The target was a DNA-binding ArsR family transcriptional regulator from Thermomonosporaceae, with this sequence: MPDQATGGPREAAQLGCGAAVEPPSEKLREFLKGLASEQRQQMLELFAGGVELTVGTVAERLGIGQSNASQQLALLRRGGLLTSRKDGKQVRYRVDTLAVERSLTELQNYLRTCCPPSDTGDG

The starting minibinder was: SKKKLEKKLKIIKKLFKKIDKVDKKGLVKIINKIAQMMIEFLEEIREEEEEGGFEELVREVFVAMIRALTRALRKFLRFLR

The predicted pose of the binder on its target:
Amino acid sequence: MPDQATGGPREAAQLGCGAAVEPPSEKLREFLKGLASEQRQQMLELFAGGVELTVGTVAERLGIGQSNASQQLALLRRGGLLTSRKDGKQVRYRVDTLAVERSLTELQNYLRTCCPPSDTGDG
Amino acid sequence: SKKKLEKKLKIIKKLFKKIDKVDKKGLVKIINKIAQMMIEFLEEIREEEEEGGFEELVREVFVAMIRALTRALRKFLRFLR
Repeated sequence: MPDQATGGPREAAQLGCGAAVEPPSEKLREFLKGLASEQRQQMLELFAGGVELTVGTVAERLGIGQSNASQQLALLRRGGLLTSRKDGKQVRYRVDTLAVERSLTELQNYLRTCCPPSDTGDG
Repeated sequence: SKKKLEKKLKIIKKLFKKIDKVDKKGLVKIINKIAQMMIEFLEEIREEEEEGGFEELVREVFVAMIRALTRALRKFLRFLR
């Protein structure tokens, strides 16, 4: 037994599905972090239909400050949920559909390693 | 197409109601299903972007998918704490 237990309950909780599991990639972690806030969820809902919105419009619709909106939008961009482009002096955000597709595929792959399907569940 | 989008919406609403009622393995299955449906949805709206005509339904499906995925992921992350 070369490995010594170095942590307590943390290691059991980190395994989740009862097997040793690699941590999610940095990209997948940023995607999950992007979605881990009710404010950012509400923010994402504004982009339904493929619209592009400025920081100011997002701030106004959510009733939050522009600095807060800018920070939250950057977290969504870092998480691969939104992409941005410059439009003159303004930055416009929209859903990054290809990046979201890749992140969702990556999430599915991660869940297979963490929580593999049960062989006894085959109908 | 409009028929495919309406079908996705119905399924997503069903899955959303189940999120709080399932165990960890059931939650993983729901997350996988939502992810697959969202991938399909994003491909479909790219194809239909050139035709147009269903913007309100597209918005409704997108919002439902984001709400369901986020709810399920937040619950799943609590299992990892």

All the structures and binding changes that follow came from prediction, not measurement.

When introduced into this binder, N32I had no appreciable effect on predicted binding, so the starting design remained the reference, our best so far. On helix 2, both residues made a backbone hydrogen bond to target Q108. Isoleucine also rested against target Q108, L111 and R112, but that extra contact brought no evident gain.

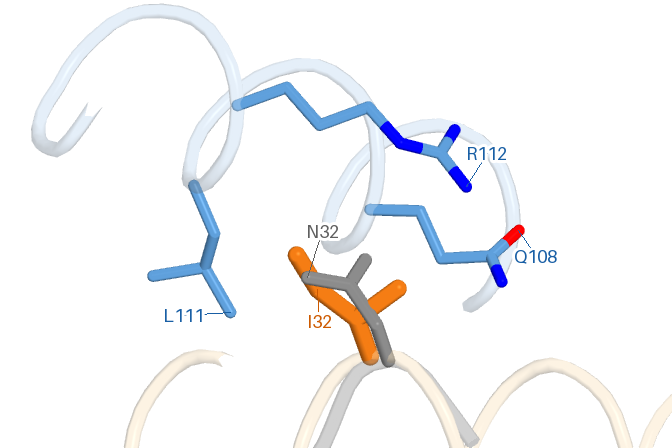
N32I is shown with target Q108, L111 and R112, with the old side chain gray, the new one orange and target residues blue. Dashes in these pictures mark polar contacts in a single prediction; the text follows the consensus of the predictions, so the two can differ.

Predicted affinity after F62Q and T70I was reduced, and we kept the reference. On binder helix 3, F62 had leaned on target A48, and T70 on target Q41. The variant could not be placed reliably. Making a hydrophobic contact polar could have hurt, as could removing a hydroxyl beside a glutamine.

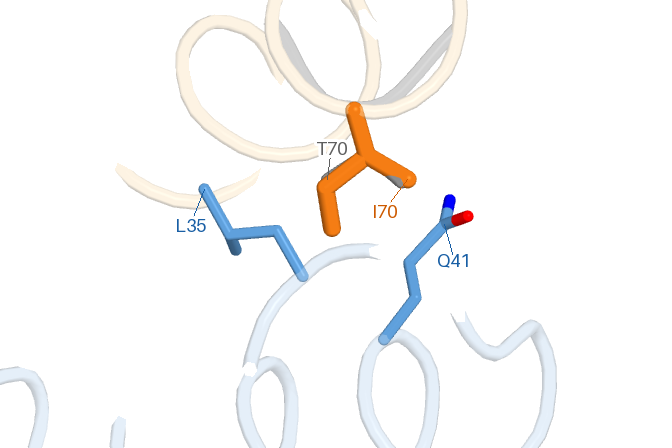
T70I appears with target L35 and Q41, with the variant laid onto the earlier pose.

The pair A35Q and F76L came back with lower predicted affinity and was dropped. Binder A35, on helix 2, had sat against target L104 and Q108, while F76, on helix 3, had met target L111. Without a dependable pose, crowding by glutamine and loss of aromatic surface remained only possible explanations.

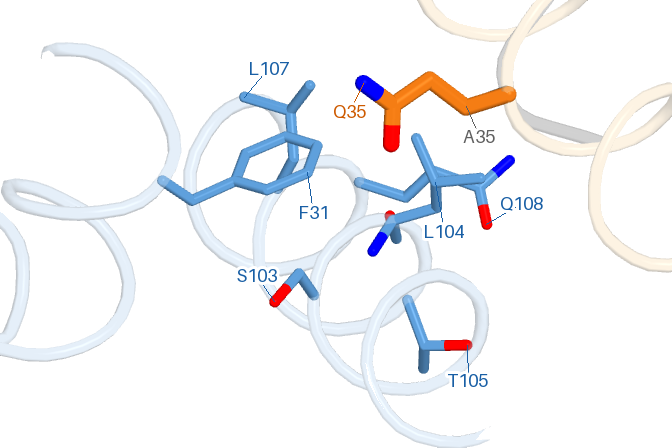
A35Q is overlaid on the earlier pose, among target residues including L104, L107 and Q108.

Here's what L73V and L80M did to this binder: they raised its predicted affinity, making this variant the reference. On helix 3, L73 had contacted target L32 and L107, whereas the shorter valine met L32 and L35. Binder position 80 went from grazing target A13, Q14 and G16 to having no stable partner. That suggested a better hydrophobic fit at 73, although neither mutation was tested alone.

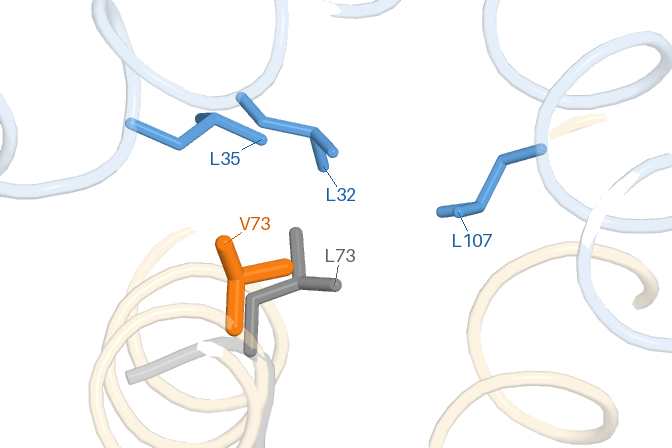
L73V is shown with target L32, L35 and L107.

Next came the M38F and R46N variant, whose predicted binding was far weaker than that of the reference, which we retained. On helix 2, phenylalanine preserved methionine's contact with target L104, but asparagine lost arginine's salt bridge to target E101. This pairing could not separate the cost of a rigid ring from that of a missing charge.

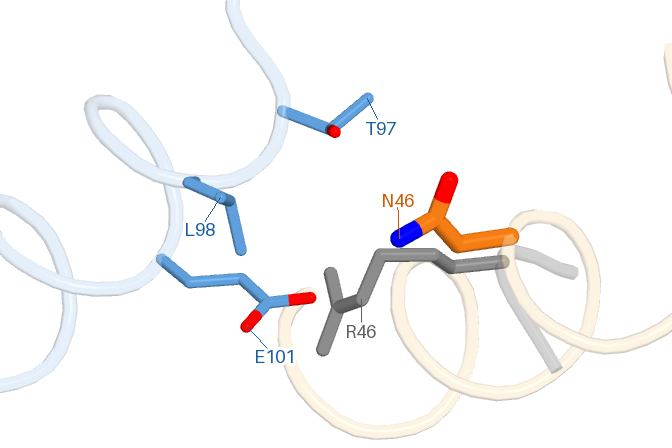
R46N is shown with target T97, L98 and E101.

What R46M and F62N did to predicted binding was weaken it greatly, and neither was kept. Binder R46 had paired with target E101, and F62 had covered target A48 and V95. No trustworthy pose emerged, but methionine offered no charge, and a small, polar asparagine seemed a poor match for that hydrophobic patch.

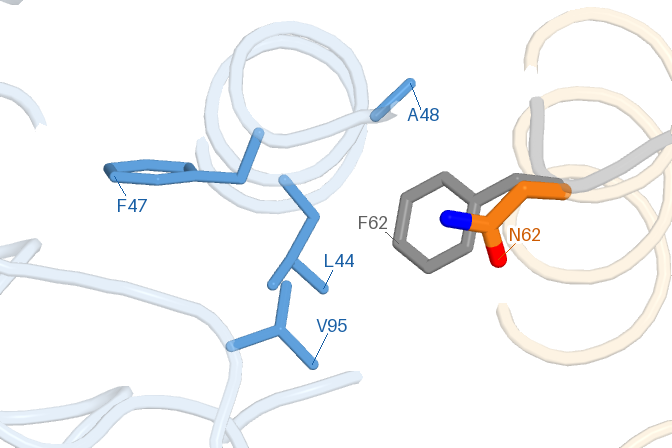
F62N is overlaid on the earlier pose beside target L44, F47, A48 and V95.

Introduced on its own, V73Y impaired predicted binding, so valine stayed. Tyrosine still touched target L32 but exchanged L35 for L107. Binder R74 gained a hydrogen bond to the target A36 backbone and M80 reached target C114, yet binder V28, F62 and I66 lost contact with target L111, V95 and L44, respectively. The bulky ring probably disturbed the fit across both helices.

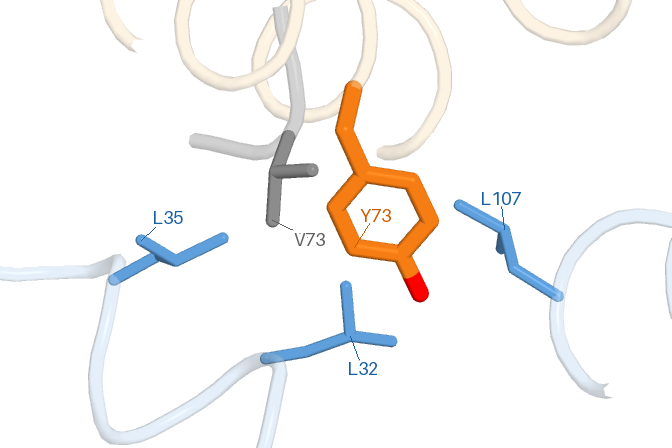
V73Y is shown with target L32, L35 and L107.

After R74M and L77F, both on helix 3, computed affinity fell and the reference stood. Methionine kept arginine's contact with target A36 but lost the salt bridge to target E38. Binder L77 had only brushed target L32 and A36, while phenylalanine settled against P24 and L32. The lost charge pair may have outweighed that added packing.

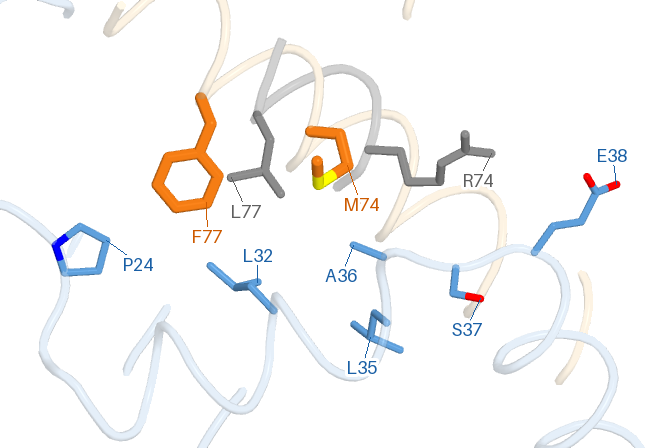
R74M and L77F appear with target residues including P24, L32, A36 and E38.

E43R came back with a large rise in predicted affinity and became the reference. This helix 2 glutamate had made a backbone hydrogen bond to target E101, but had also put two negative charges close together. Arginine lay against E101 and formed a salt bridge, so the likely explanation was that attraction had replaced repulsion.

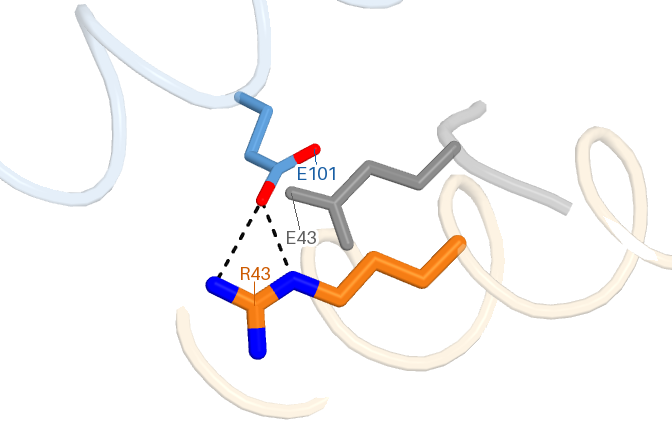
E43R is shown with target E101.

Here's what R59E and L69F did: they left predicted affinity about the same, and the reference stayed. On helix 3, position 59 kept target A48 and added G49, while position 69 spread from target L35 to F31, L104 and L107 as well. Binder T70 gained contact with target L35 and a hydrogen bond to Q41, but binder I66 and M80 lost target L44 and L15, respectively. Gains and losses may have cancelled.

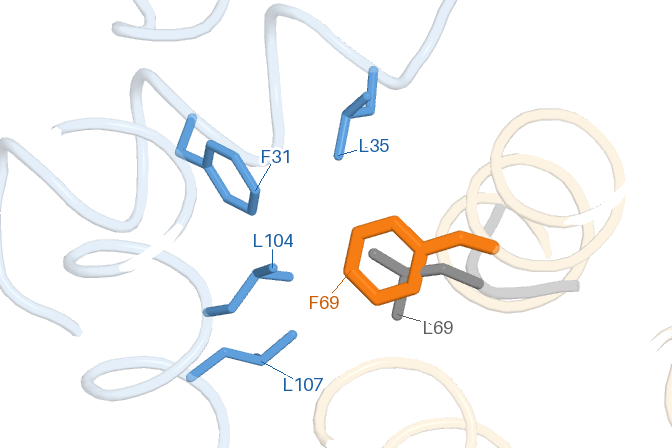
L69F is shown with target F31, L35, L104 and L107.

For the R43Q and T70S variant, predicted binding was stronger than that of the reference, which it replaced. Glutamine gave up the salt bridge and scarcely reached target E101, with which binder I39 also lost contact. Where threonine had simply rested on target Q41, serine also hydrogen-bonded to it and to the target L35 backbone. Nearby, binder V73 gained contact with L35, and binder R74 a hydrogen bond to Q41. This polar network plausibly drove the improvement, though serine was never tested alone.

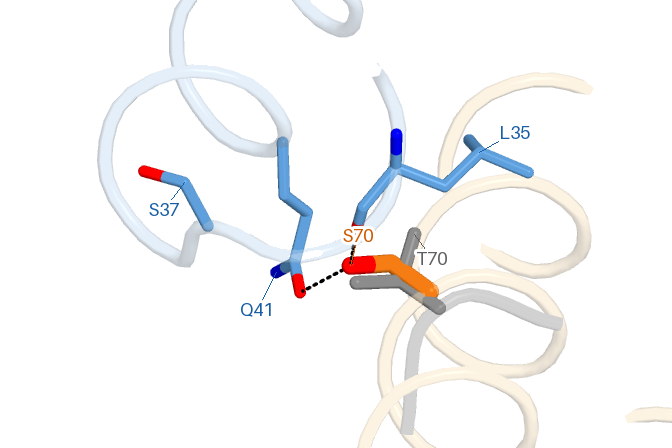
T70S is shown with target L35, S37 and Q41.

What M38R and F76R did was weaken predicted binding sharply, and both were discarded. Binder M38 and F76 had lain against target L104 and L111, respectively. The variant's placement was uncertain, but burying charged groups against leucines would be expected to be costly.

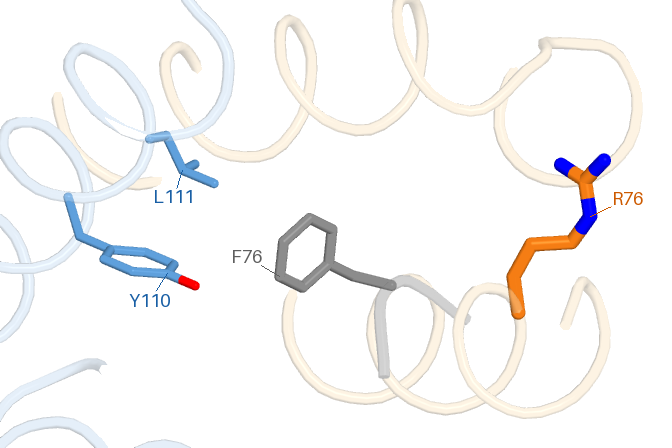
F76R is overlaid on the earlier pose beside target Y110 and L111.

When introduced alone, R46N made little difference to predicted binding, and the reference kept arginine. The salt bridge to target E101 disappeared, and asparagine found no lasting contact. So that bridge seemed dispensable here, which cast suspicion on M38F in the earlier pair, although the reference had changed since then.

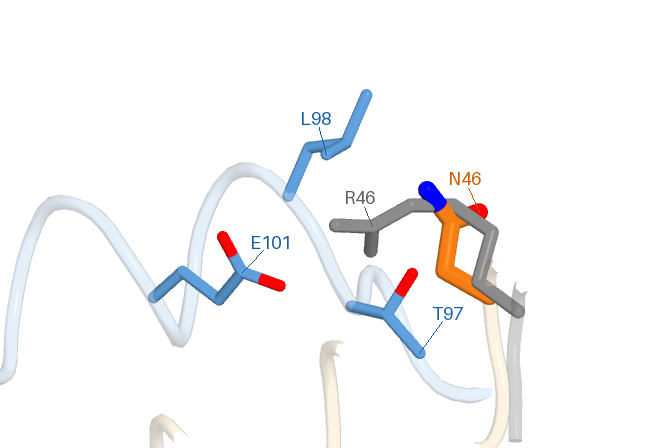
R46N appears beside target T97, L98 and E101.

Modelled affinity after Q43K and L69Y was reduced, so neither went forward. Lysine touched target E101 more fully than glutamine had, without a salt bridge, and tyrosine reached beyond target L35 to L104 and L107. Despite gains elsewhere, binder I31, Q36 and R67 lost their respective contacts with target L107, Q108 and Q41. Since phenylalanine had seemed tolerable at 69, a hydroxyl among leucines was one possible cause.

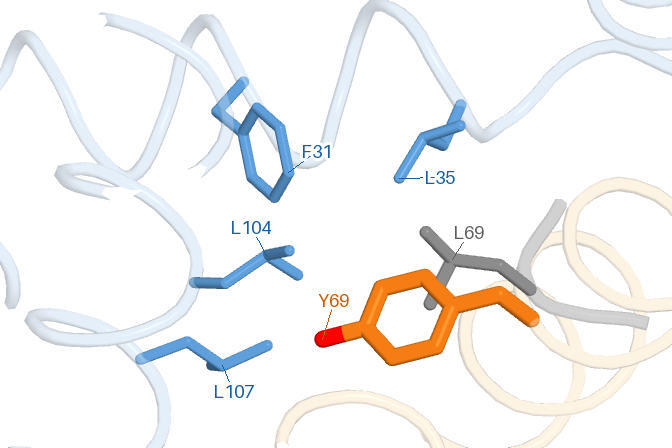
L69Y is shown with target F31, L35, L104 and L107.

With K24R and Q43W, predicted affinity went down and the reference held. On helix 2, K24 had skimmed target C17, whereas arginine had no consistent partner. Tryptophan replaced glutamine's faint contact with target E101 with just a backbone hydrogen bond. These small differences did not explain the decline.

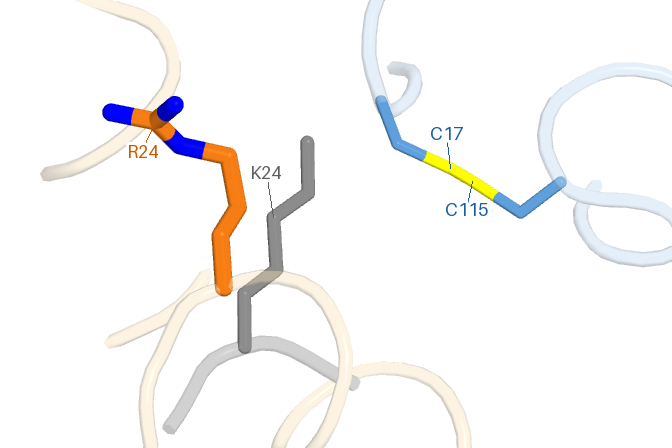
K24R is shown with target C17 and C115.

Here's what M38A did: it kept predicted affinity roughly level, and methionine stayed in the reference. Alanine hardly reached target L104, where methionine had packed, while binder F62 picked up target F47. Position 38 apparently needed little bulk.

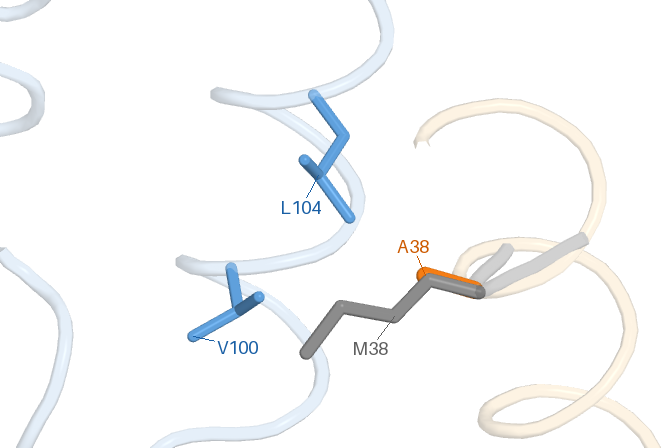
M38A is shown with target V100 and L104.

For the R46F and L77A variant, predicted binding was far weaker than that of the reference, and we set it aside. Phenylalanine traded the salt bridge to target E101 for a glancing contact with target T97, and alanine lost leucine's light touch on target L32 and A36. Given that R46N had been tolerated, these contacts did not account for so large a drop.

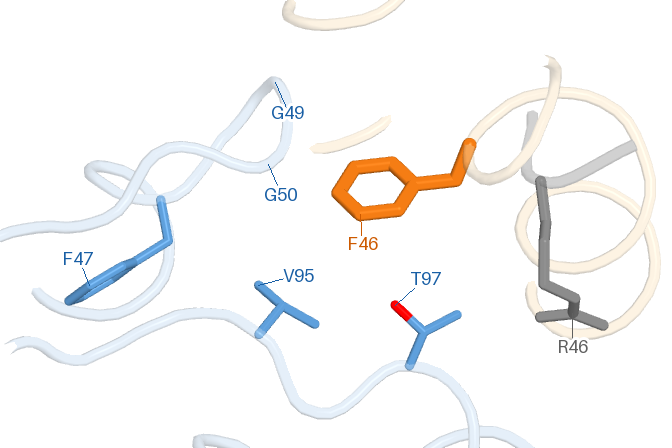
R46F appears with target residues including F47, V95 and T97, with the old binder laid onto the new pose.

The best design overall carried E43Q, T70S, L73V and L80M. It had a confidently modelled interface and was predicted to bind far better than the start: SKKKLEKKLKIIKKLFKKIDKVDKKGLVKIINKIAQMMIEFLQEIREEEEEGGFEELVREVFVAMIRALSRAVRKFLRFMR

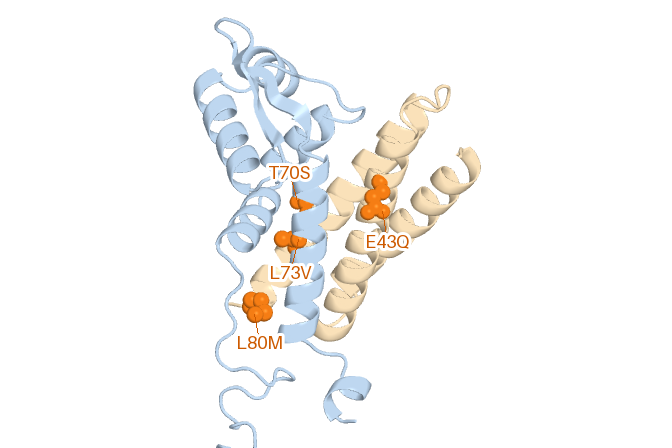
The final complex shows the target in pale blue and the binder in pale orange, with side chains that differ from the start as orange spheres.

So what did this target want? The predictions favored two helices presenting a largely hydrophobic face. On binder helix 2, V28, I31, A35, I39 and L42 lined the target surface around V100, L104, L107 and L111. On helix 3, F62 met target A48 and V95, I66 met L44, L69 and a compact V73 met L35, and F76 met L111. Beside this face, they favored a small hydrogen-bonding serine at binder position 70, with arginines at 67 and 74 near target E45, Q41 and E38.

The clearest lesson was to avoid negative charge at binder position 43, opposite target E101: arginine served well there, as did glutamine alongside S70. The predictions also disfavored tyrosine at 73 and, less certainly because the mutations came in pairs, polar residues at 62, phenylalanine or arginine at 38, and replacing F76. Extra contacts alone were no guarantee of stronger predicted binding, especially when packing was lost elsewhere.